Scientist: The binder covers a mostly helical surface of a putative TetR-family transcriptional regulator from Actinomycetes, where nonpolar side chains lie among charged ones beside a loop.

The target is: MNGRTYDNTRRAEQARLTRRRILDAARELIVARGPTSVTMREVAVHAAVSAETVQKTFRTKAALLKETYDVTLAGDDEPVPMVDRPEIQAILAATTPREKLARYATVARVLGDRTGPLVSKLLAGSRSGDPDLADFRETVNRERLIGVTGIVGHLADTGGLRAGLSPEQARDIVWALISPELYDLLITDRGWTPDQYEQWLARTLTDALTE

The starting minibinder is: MSELRRLLERAKELLKELREERKKSGGRIWFSPRMIELMLELFEVLFKIRREMKKRGFSKESMEKFYNSYFYKFSARGDMDDVIREWEKFMRSV

This is the structural model for those sequences.
């Protein structure tokens, strides 16, 4: 009886560590070779786990890609919702719409920095006709809309949206401006620094949404 | 049943479905495809509720209370039982 609770805690921690090894291996392989050529078996070899372990942990390549992206975006695999994290709470606590949007731009830049190498490969691969990559792209595009709707709703709640701008219009504007495609265009293709991207995004969001 | 009441009831239904889907996810913090669909539908319903409240002349304070209570909580909070209780309280106040 007493050893069972201790063993369950250790098993849960070991499973979390194994899951993280698989996700790190997947991220490394995708960044190195692109997502279309990466198989579950190759991930297993790179992670030093059995193929059965990878298959048991992630039923599909789409699920593996999604969680690889999610953990990369979060910066860790902790079970803390993004909204409860200090940087998101700092947006909510800011007193002016301009400051909220500046902090949001900082978050967008940090998330872009974390995910840039991975997302660049995933975007290139999503146009290959691979249905798992197409499903992944659609899922993350729709998921981004949830986060954007949350910040737009918060701005509307605190009186931050300019007159004549509907929340739906503001949502679509923010969704486009923080897209990983736009990050990739400015940083990767046009050679902007992350500071240049962040400053431009903060100003552009402020000009588009407020006053 | 009024359009506003119908929309309020629809939002409650969606919140209950989200609660059930979150239970299926085993406590993971990332959204399943089904949860994403439900969240997007819920936000569309919330925008419709906002428009109905404006048409009916709800005060600026009531509109701000609605957004502070629900867009923030839906995007930020993980405790669906608390969210549903708060929604039911809001429905009674409208």
């Amino acid at each position: 009886m007493n050893g069972r609770t201790y063993d369950n805690t250790r098993r849960a921690e070991q499973a979390r560590l194994t899951r993280r090894r698989i996700l790190d291996a997947a991220r490394e392989l995708i960044v190195a070779r692109g997502p279309t050529s990466v198989t579950m078996r190759e991930v297993a070899v790179h992670a030093a786990v059995s193929a059965e372990t990878v298959q048991k942990t992630f039923r599909t390549k789409a699920a593996l890609l999604k969680e690889t992206y999610d953990v990369t975006l979060a910066g860790d695999d902790e079970p803390v919702p993004m909204v409860d994290r200090p940087e998101i709470q700092a947006i909510l606590a800011a007193t002016t719409p301009r400051e909220k949007l500046a902090r949001y731009a900082t978050v967008a830049r940090v998330l872009g920095d974390r995910t840039g190498p991975l997302v660049s490969k995933l975007l290139a691969g999503s146009r290959s006709g691979d249905p798992d990559l197409a499903d992944f792209r659609e899922t993350v595009n729709r998921e981004r809309l949830i986060g954007v709707t949350g910040i737009v709703g918060h701005l509307a709640d605190t009186g931050g949206l300019r007159a004549g701008l509907s929340p739906e219009q503001a949502r679509d504007i923010v969704w486009a401006l923080i897209s990983p495609e736009l990050y990739d265009l400015l940083i990767t293709d046009r050679g902007w620094t992350p500071d240049q991207y962040e400053q431009w995004l903060a100003r552009t969001l402020t000009d588009a949404l407020t006053e | 049943m009024s359009e506003l009441r119908r929309l309020l009831e629809r939002a409650k239904e969606l919140l209950k479905e989200l609660r059930e889907e979150r239970k299926k996810s085993g406590g993971r913090i990332w959204f399943s495809p089904r949860m994403i669909e439900l969240m997007l539908e819920l936000f569309e319903v919330l925008f419709k509720i906002r428009r109905e409240m404006k048409k009916r002349g709800f005060s600026k304070e009531s509109m701000e209370k609605f957004y502070n209570s629900y867009f923030y909580k839906f995007s930020a909070r993980g405790d669906m039982d608390d969210v549903i209780r708060e929604w039911e309280k809001f429905m009674r106040s409208v």

Colleague: All the structures and outcomes here come from prediction, and none from measurement.

Scientist: What do the binder mutations E37->R, E44->S, F47->N and A76->P do together? E37 and A76 graze target R142 and D84, E44 pairs with target R171, and F47 lies against target T149, P167 and E168.

Colleague: The set is computed to be strongly unfavorable, with no reliable pose. Losing a salt bridge and an aromatic ring may explain it, but the mutations can't be separated.

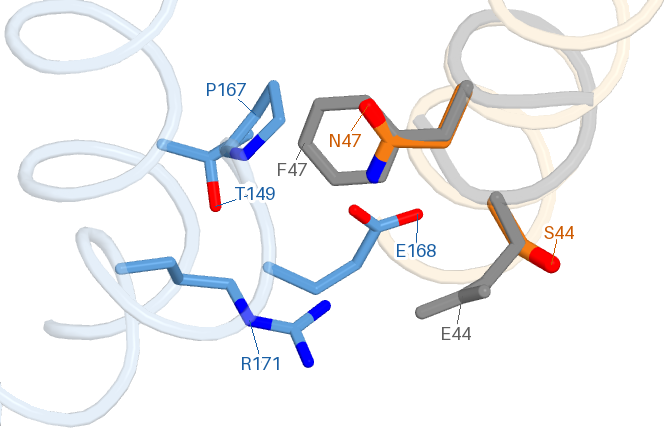
F47->N and E44->S overlaid on the earlier pose by target T149, P167, E168 and R171, with old side chains gray, new ones orange and target residues blue. The close-ups each come from a single predicted structure, whose polar contacts are dashed; some don't hold up in repeat predictions, and the text doesn't count them.

Scientist: What about F31->Y and F71->Y? Loop residue F31 touches target I146, and F71, in helix 4, touches target T149 and G153.

Colleague: This is expected to be a stronger binder and becomes the working design. Y31 stays on I146, while Y71 meets target V83, L92 and G150 and hydrogen-bonds to the G150 backbone. Adding a hydroxyl while keeping the ring may help, though either tyrosine could be responsible.

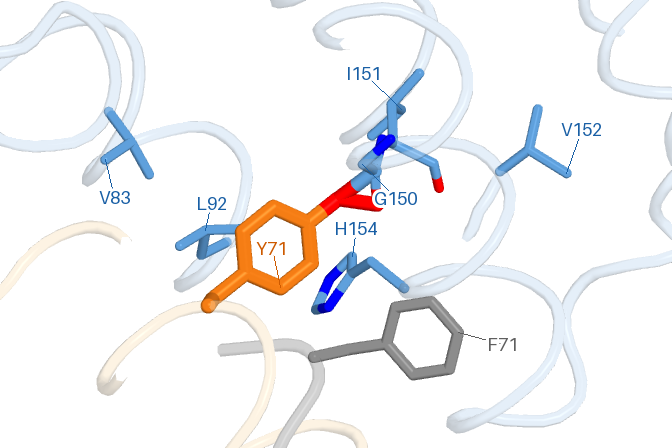
F71->Y in the new pose, with target V83, L92 and G150.

Scientist: And G27->P with M39->Y? G27 is a loop residue without a steady contact, and M39, in helix 2, rests on target I146.

Colleague: The pair is computed to be about neutral and isn't kept. P27 reaches target P79, Y39 stays on I146, and binder I29 and W30 gain contacts, with no evident net benefit.

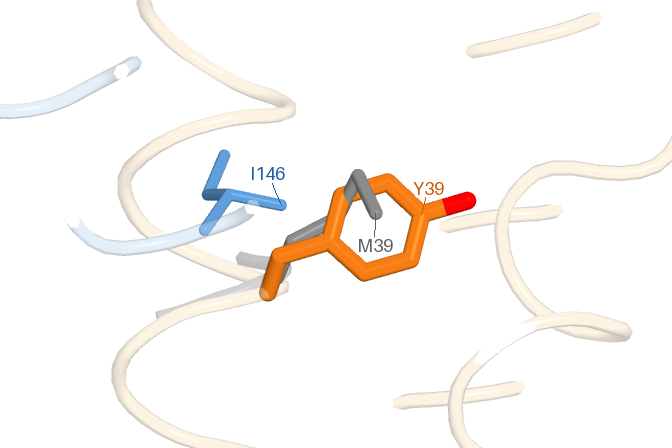
M39->Y beside target I146.

Scientist: Suppose G27->P comes with G78->R, in helix 5? Neither glycine has a steady partner.

Colleague: Predicted binding is essentially unchanged, so the working design stays. P27 only brushes target P79, and R78 finds no lasting contact.

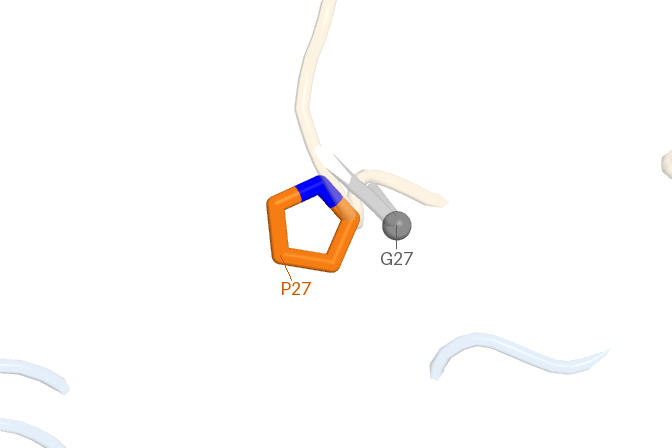
G27->P, with no target residue near enough to draw.

Scientist: How does E44->M fare alone? This helix 2 glutamate forms a salt bridge with target R171 but also sits near the like-charged target E168.

Colleague: It is expected to be a much weaker binder, and no dependable pose emerges. Methionine cannot pair with arginine, so the bridge probably outweighs any repulsion from E168.

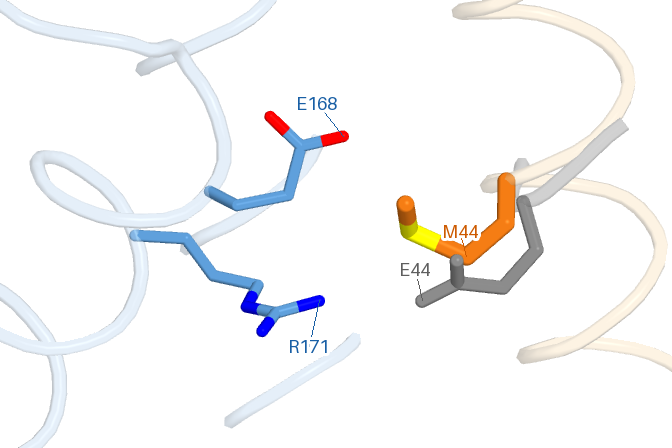
E44->M with target E168 and R171.

Scientist: Take G27->P, W30->M, Y72->Q and R77->P. Loop residue W30 touches target D70, R77 touches target P81, and G27 and Y72 have no steady partners at this stage.

Colleague: The combination is computed to be favorable, making it the working design. P27 meets target P79, M30 spans target D70, M82 and E143, and binder I29 settles against target D70, V71 and A74. Q72 and P77 make no steady contact. Flexible methionine and rigid proline may seat the loop better, but no mutation is isolated.

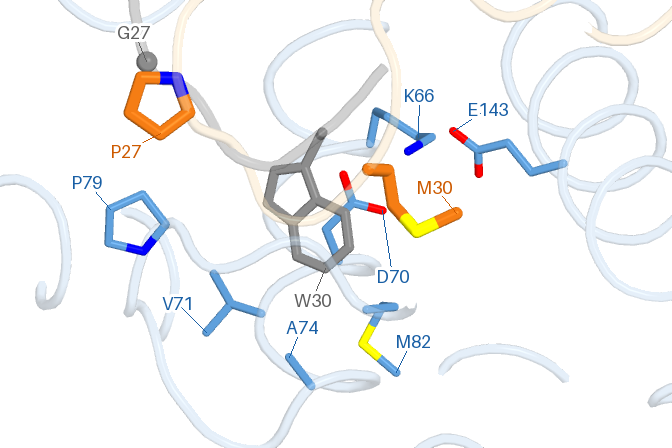
W30->M and G27->P among target D70, P79, M82 and E143.

Scientist: What follows from L40->I and F47->L, both in helix 2? L40 contacts target R142, L145 and I146, and F47 covers target T149, P167 and E168.

Colleague: A weaker binder is expected, and both are dropped. I40 loses L145, L47 retains only E168, and the salt bridges to target R171 and D157 disappear. Shape seems to matter here, since both replacements are still nonpolar.

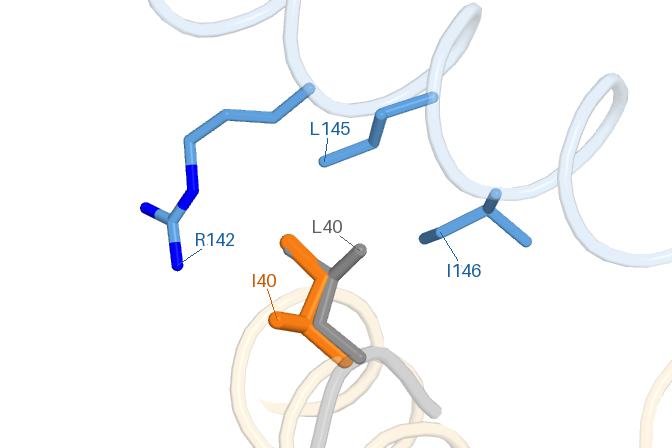
L40->I with target R142, L145 and I146.

Scientist: And M39->Y by itself, where the methionine lies on target I146?

Colleague: This time it is computed to be favorable, and it joins the working design. Y39 still touches I146, while binder Y71 loses target L92, so the contacts don't explain the gain. The earlier neutral result suggests that the surrounding sequence matters.

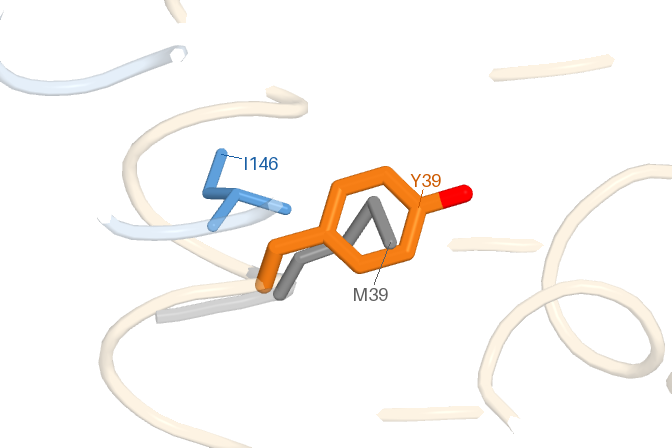
M39->Y next to target I146.

Scientist: Consider I29->L, M30->L, I36->R and R51->P. I29 touches target D70, V71, A74 and M82, with a backbone hydrogen bond to M82. M30 touches target D70, M82 and E143, I36 touches target R142, E143 and I146, and R51 pairs with target E168.

Colleague: The design is expected to be a far weaker binder, with no trustworthy pose. Arginine beside target R142 could be repelled, and proline could disrupt helix 2 while removing a salt bridge.

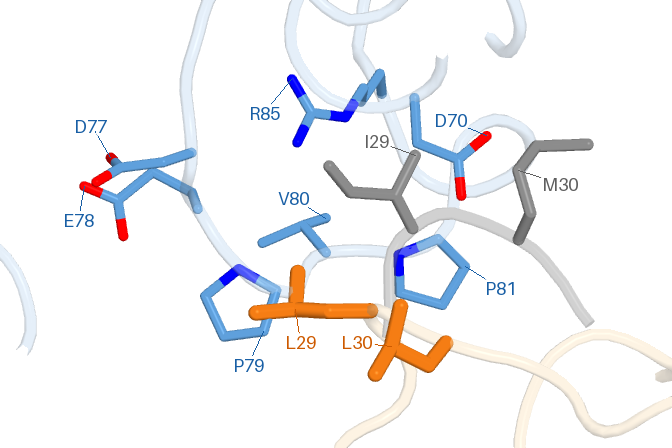
I29->L and M30->L overlaid on the earlier pose, near target D70 and P79.

Scientist: What of F43->E, Y67->P, Y70->I and G78->R? F43 sits on target I146 and T149, Y67 on target D157, and the other two lack steady contacts.

Colleague: Together they are computed to be highly unfavorable, and the binder can't be placed with confidence. A charge on a largely nonpolar patch and a proline in helix 3 are both plausible causes.

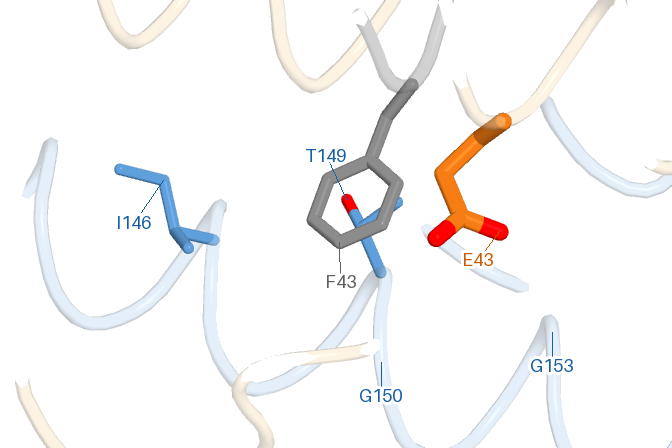
F43->E with target I146 and T149.

Scientist: How about I29->V, I36->V, R50->I and Y71->Q? The isoleucines rest on the patches around target M82 and I146. R50 touches target A156 and pairs with D157, and Y71 by now only grazes target G150.

Colleague: Much weaker binding is expected, again without a reliable pose. The shorter valines may leave gaps, and isoleucine cannot replace R50's charge, though the individual effects are unknown.

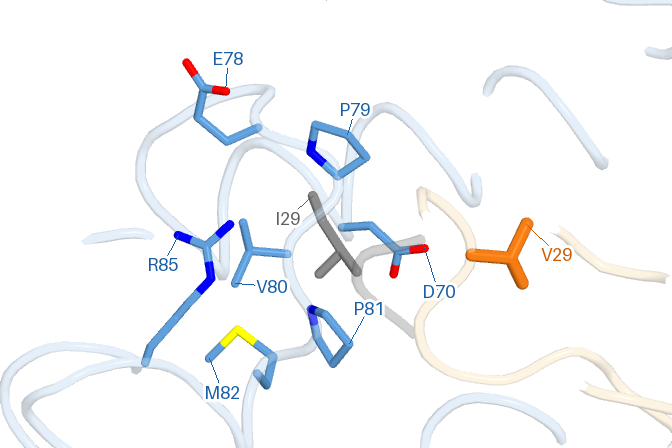
I29->V overlaid on the earlier pose, by target D70, P79 and M82.

Scientist: And R50->D with S75->Y? R50 bridges to target D157, and S75, in helix 4, hydrogen-bonds to target D84.

Colleague: That pair is computed to be very unfavorable. D50 has no steady partner. Y75 reaches target V83 and G150 and hydrogen-bonds to the target I146 backbone, but binder I29 loses target A74 and M82. The new contacts apparently can't repay the lost ones.

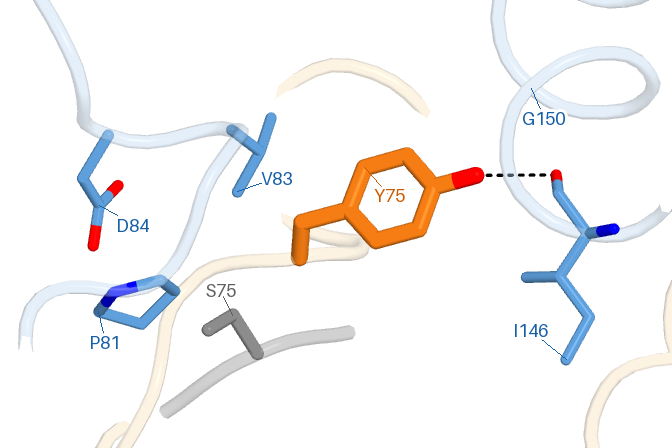
S75->Y among target V83, D84, I146 and G150.

Scientist: What happens with K60->Q and G78->R? K60, in helix 3, barely reaches target G159, and G78 has no steady contact.

Colleague: The result is expected to be a much weaker binder. Q60 hydrogen-bonds to the target D157 backbone, binder Y67 gains target H154, and R78 pairs with target D84, which loses its bond to binder S75. The contacts don't readily explain so large a drop.

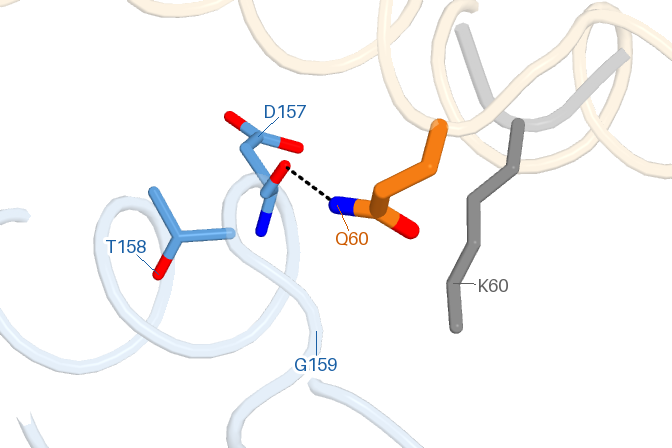
K60->Q with target D157, T158 and G159.

Scientist: And if K60->Q accompanies F43->E, replacing the ring on target I146 and T149?

Colleague: This too is computed to be strongly unfavorable. E43 keeps T149 but loses I146, a poor partner for a carboxylate. Q60 again bonds to the D157 backbone, and the bond from binder S75 to target D84 again vanishes, so K60->Q may share the blame.

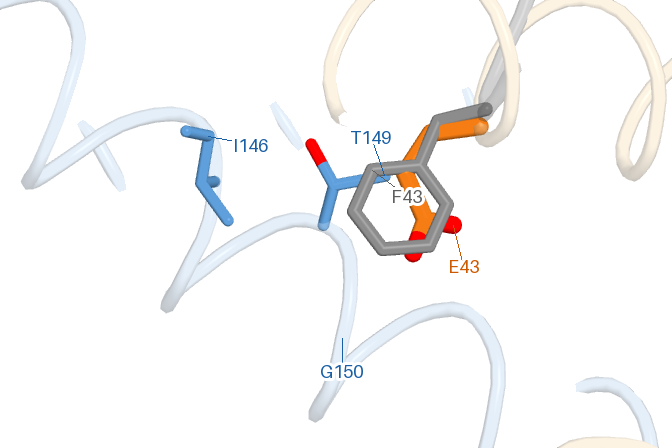
F43->E beside target I146, T149 and G150.

Scientist: What about M30->K, R51->K, Y70->N and Y71->V? M30 touches target D70, M82 and E143, R51 pairs with target E168, Y70 has no steady partner, and Y71 grazes target G150.

Colleague: A far weaker binder is expected, with no credible pose. Lysine might suit the acidic neighbors yet fit poorly against M82, and losing the tyrosines could unsettle the binder's fold.

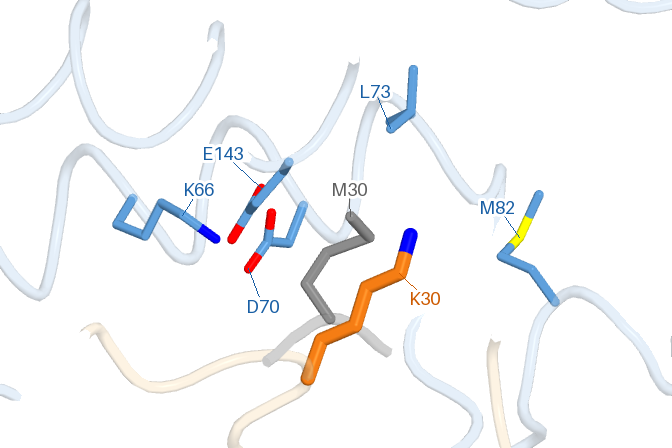
M30->K with target D70, M82 and E143.

Scientist: Which design comes out best?

Colleague: The one carrying G27->P, W30->M, F31->Y, M39->Y, F71->Y, Y72->Q and R77->P. It is expected to be a much stronger binder than the start, with a confidently predicted interface.

Its sequence is: MSELRRLLERAKELLKELREERKKSGPRIMYSPRMIELYLELFEVLFKIRREMKKRGFSKESMEKFYNSYYQKFSAPGDMDDVIREWEKFMRSV

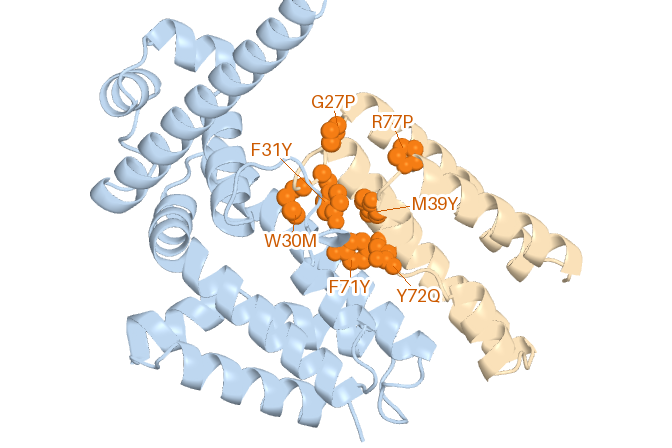
The final complex, with the target pale blue, the binder pale orange and the changed side chains as orange spheres.

Scientist: So what does this target want from a binder?

Colleague: The predictions favor nonpolar and aromatic side chains around target I146 and T149, supplied by binder Y31, I36, Y39, L40, F43 and F47. They also favor binder P27, I29 and M30 fitted against the region of target D70, P79 and M82. Around these, binder E44, R50 and R51 offer opposite charges to target R171, D157 and E168, and the small, polar S75 bonds to target D84.

The clearest single-mutation evidence supports tyrosine at binder position 39 and keeping glutamate at 44. More tentatively, the predictions argue against charging the nonpolar patch, trimming its side chains, putting proline in helix 2 or 3, or trading established polar contacts for new ones.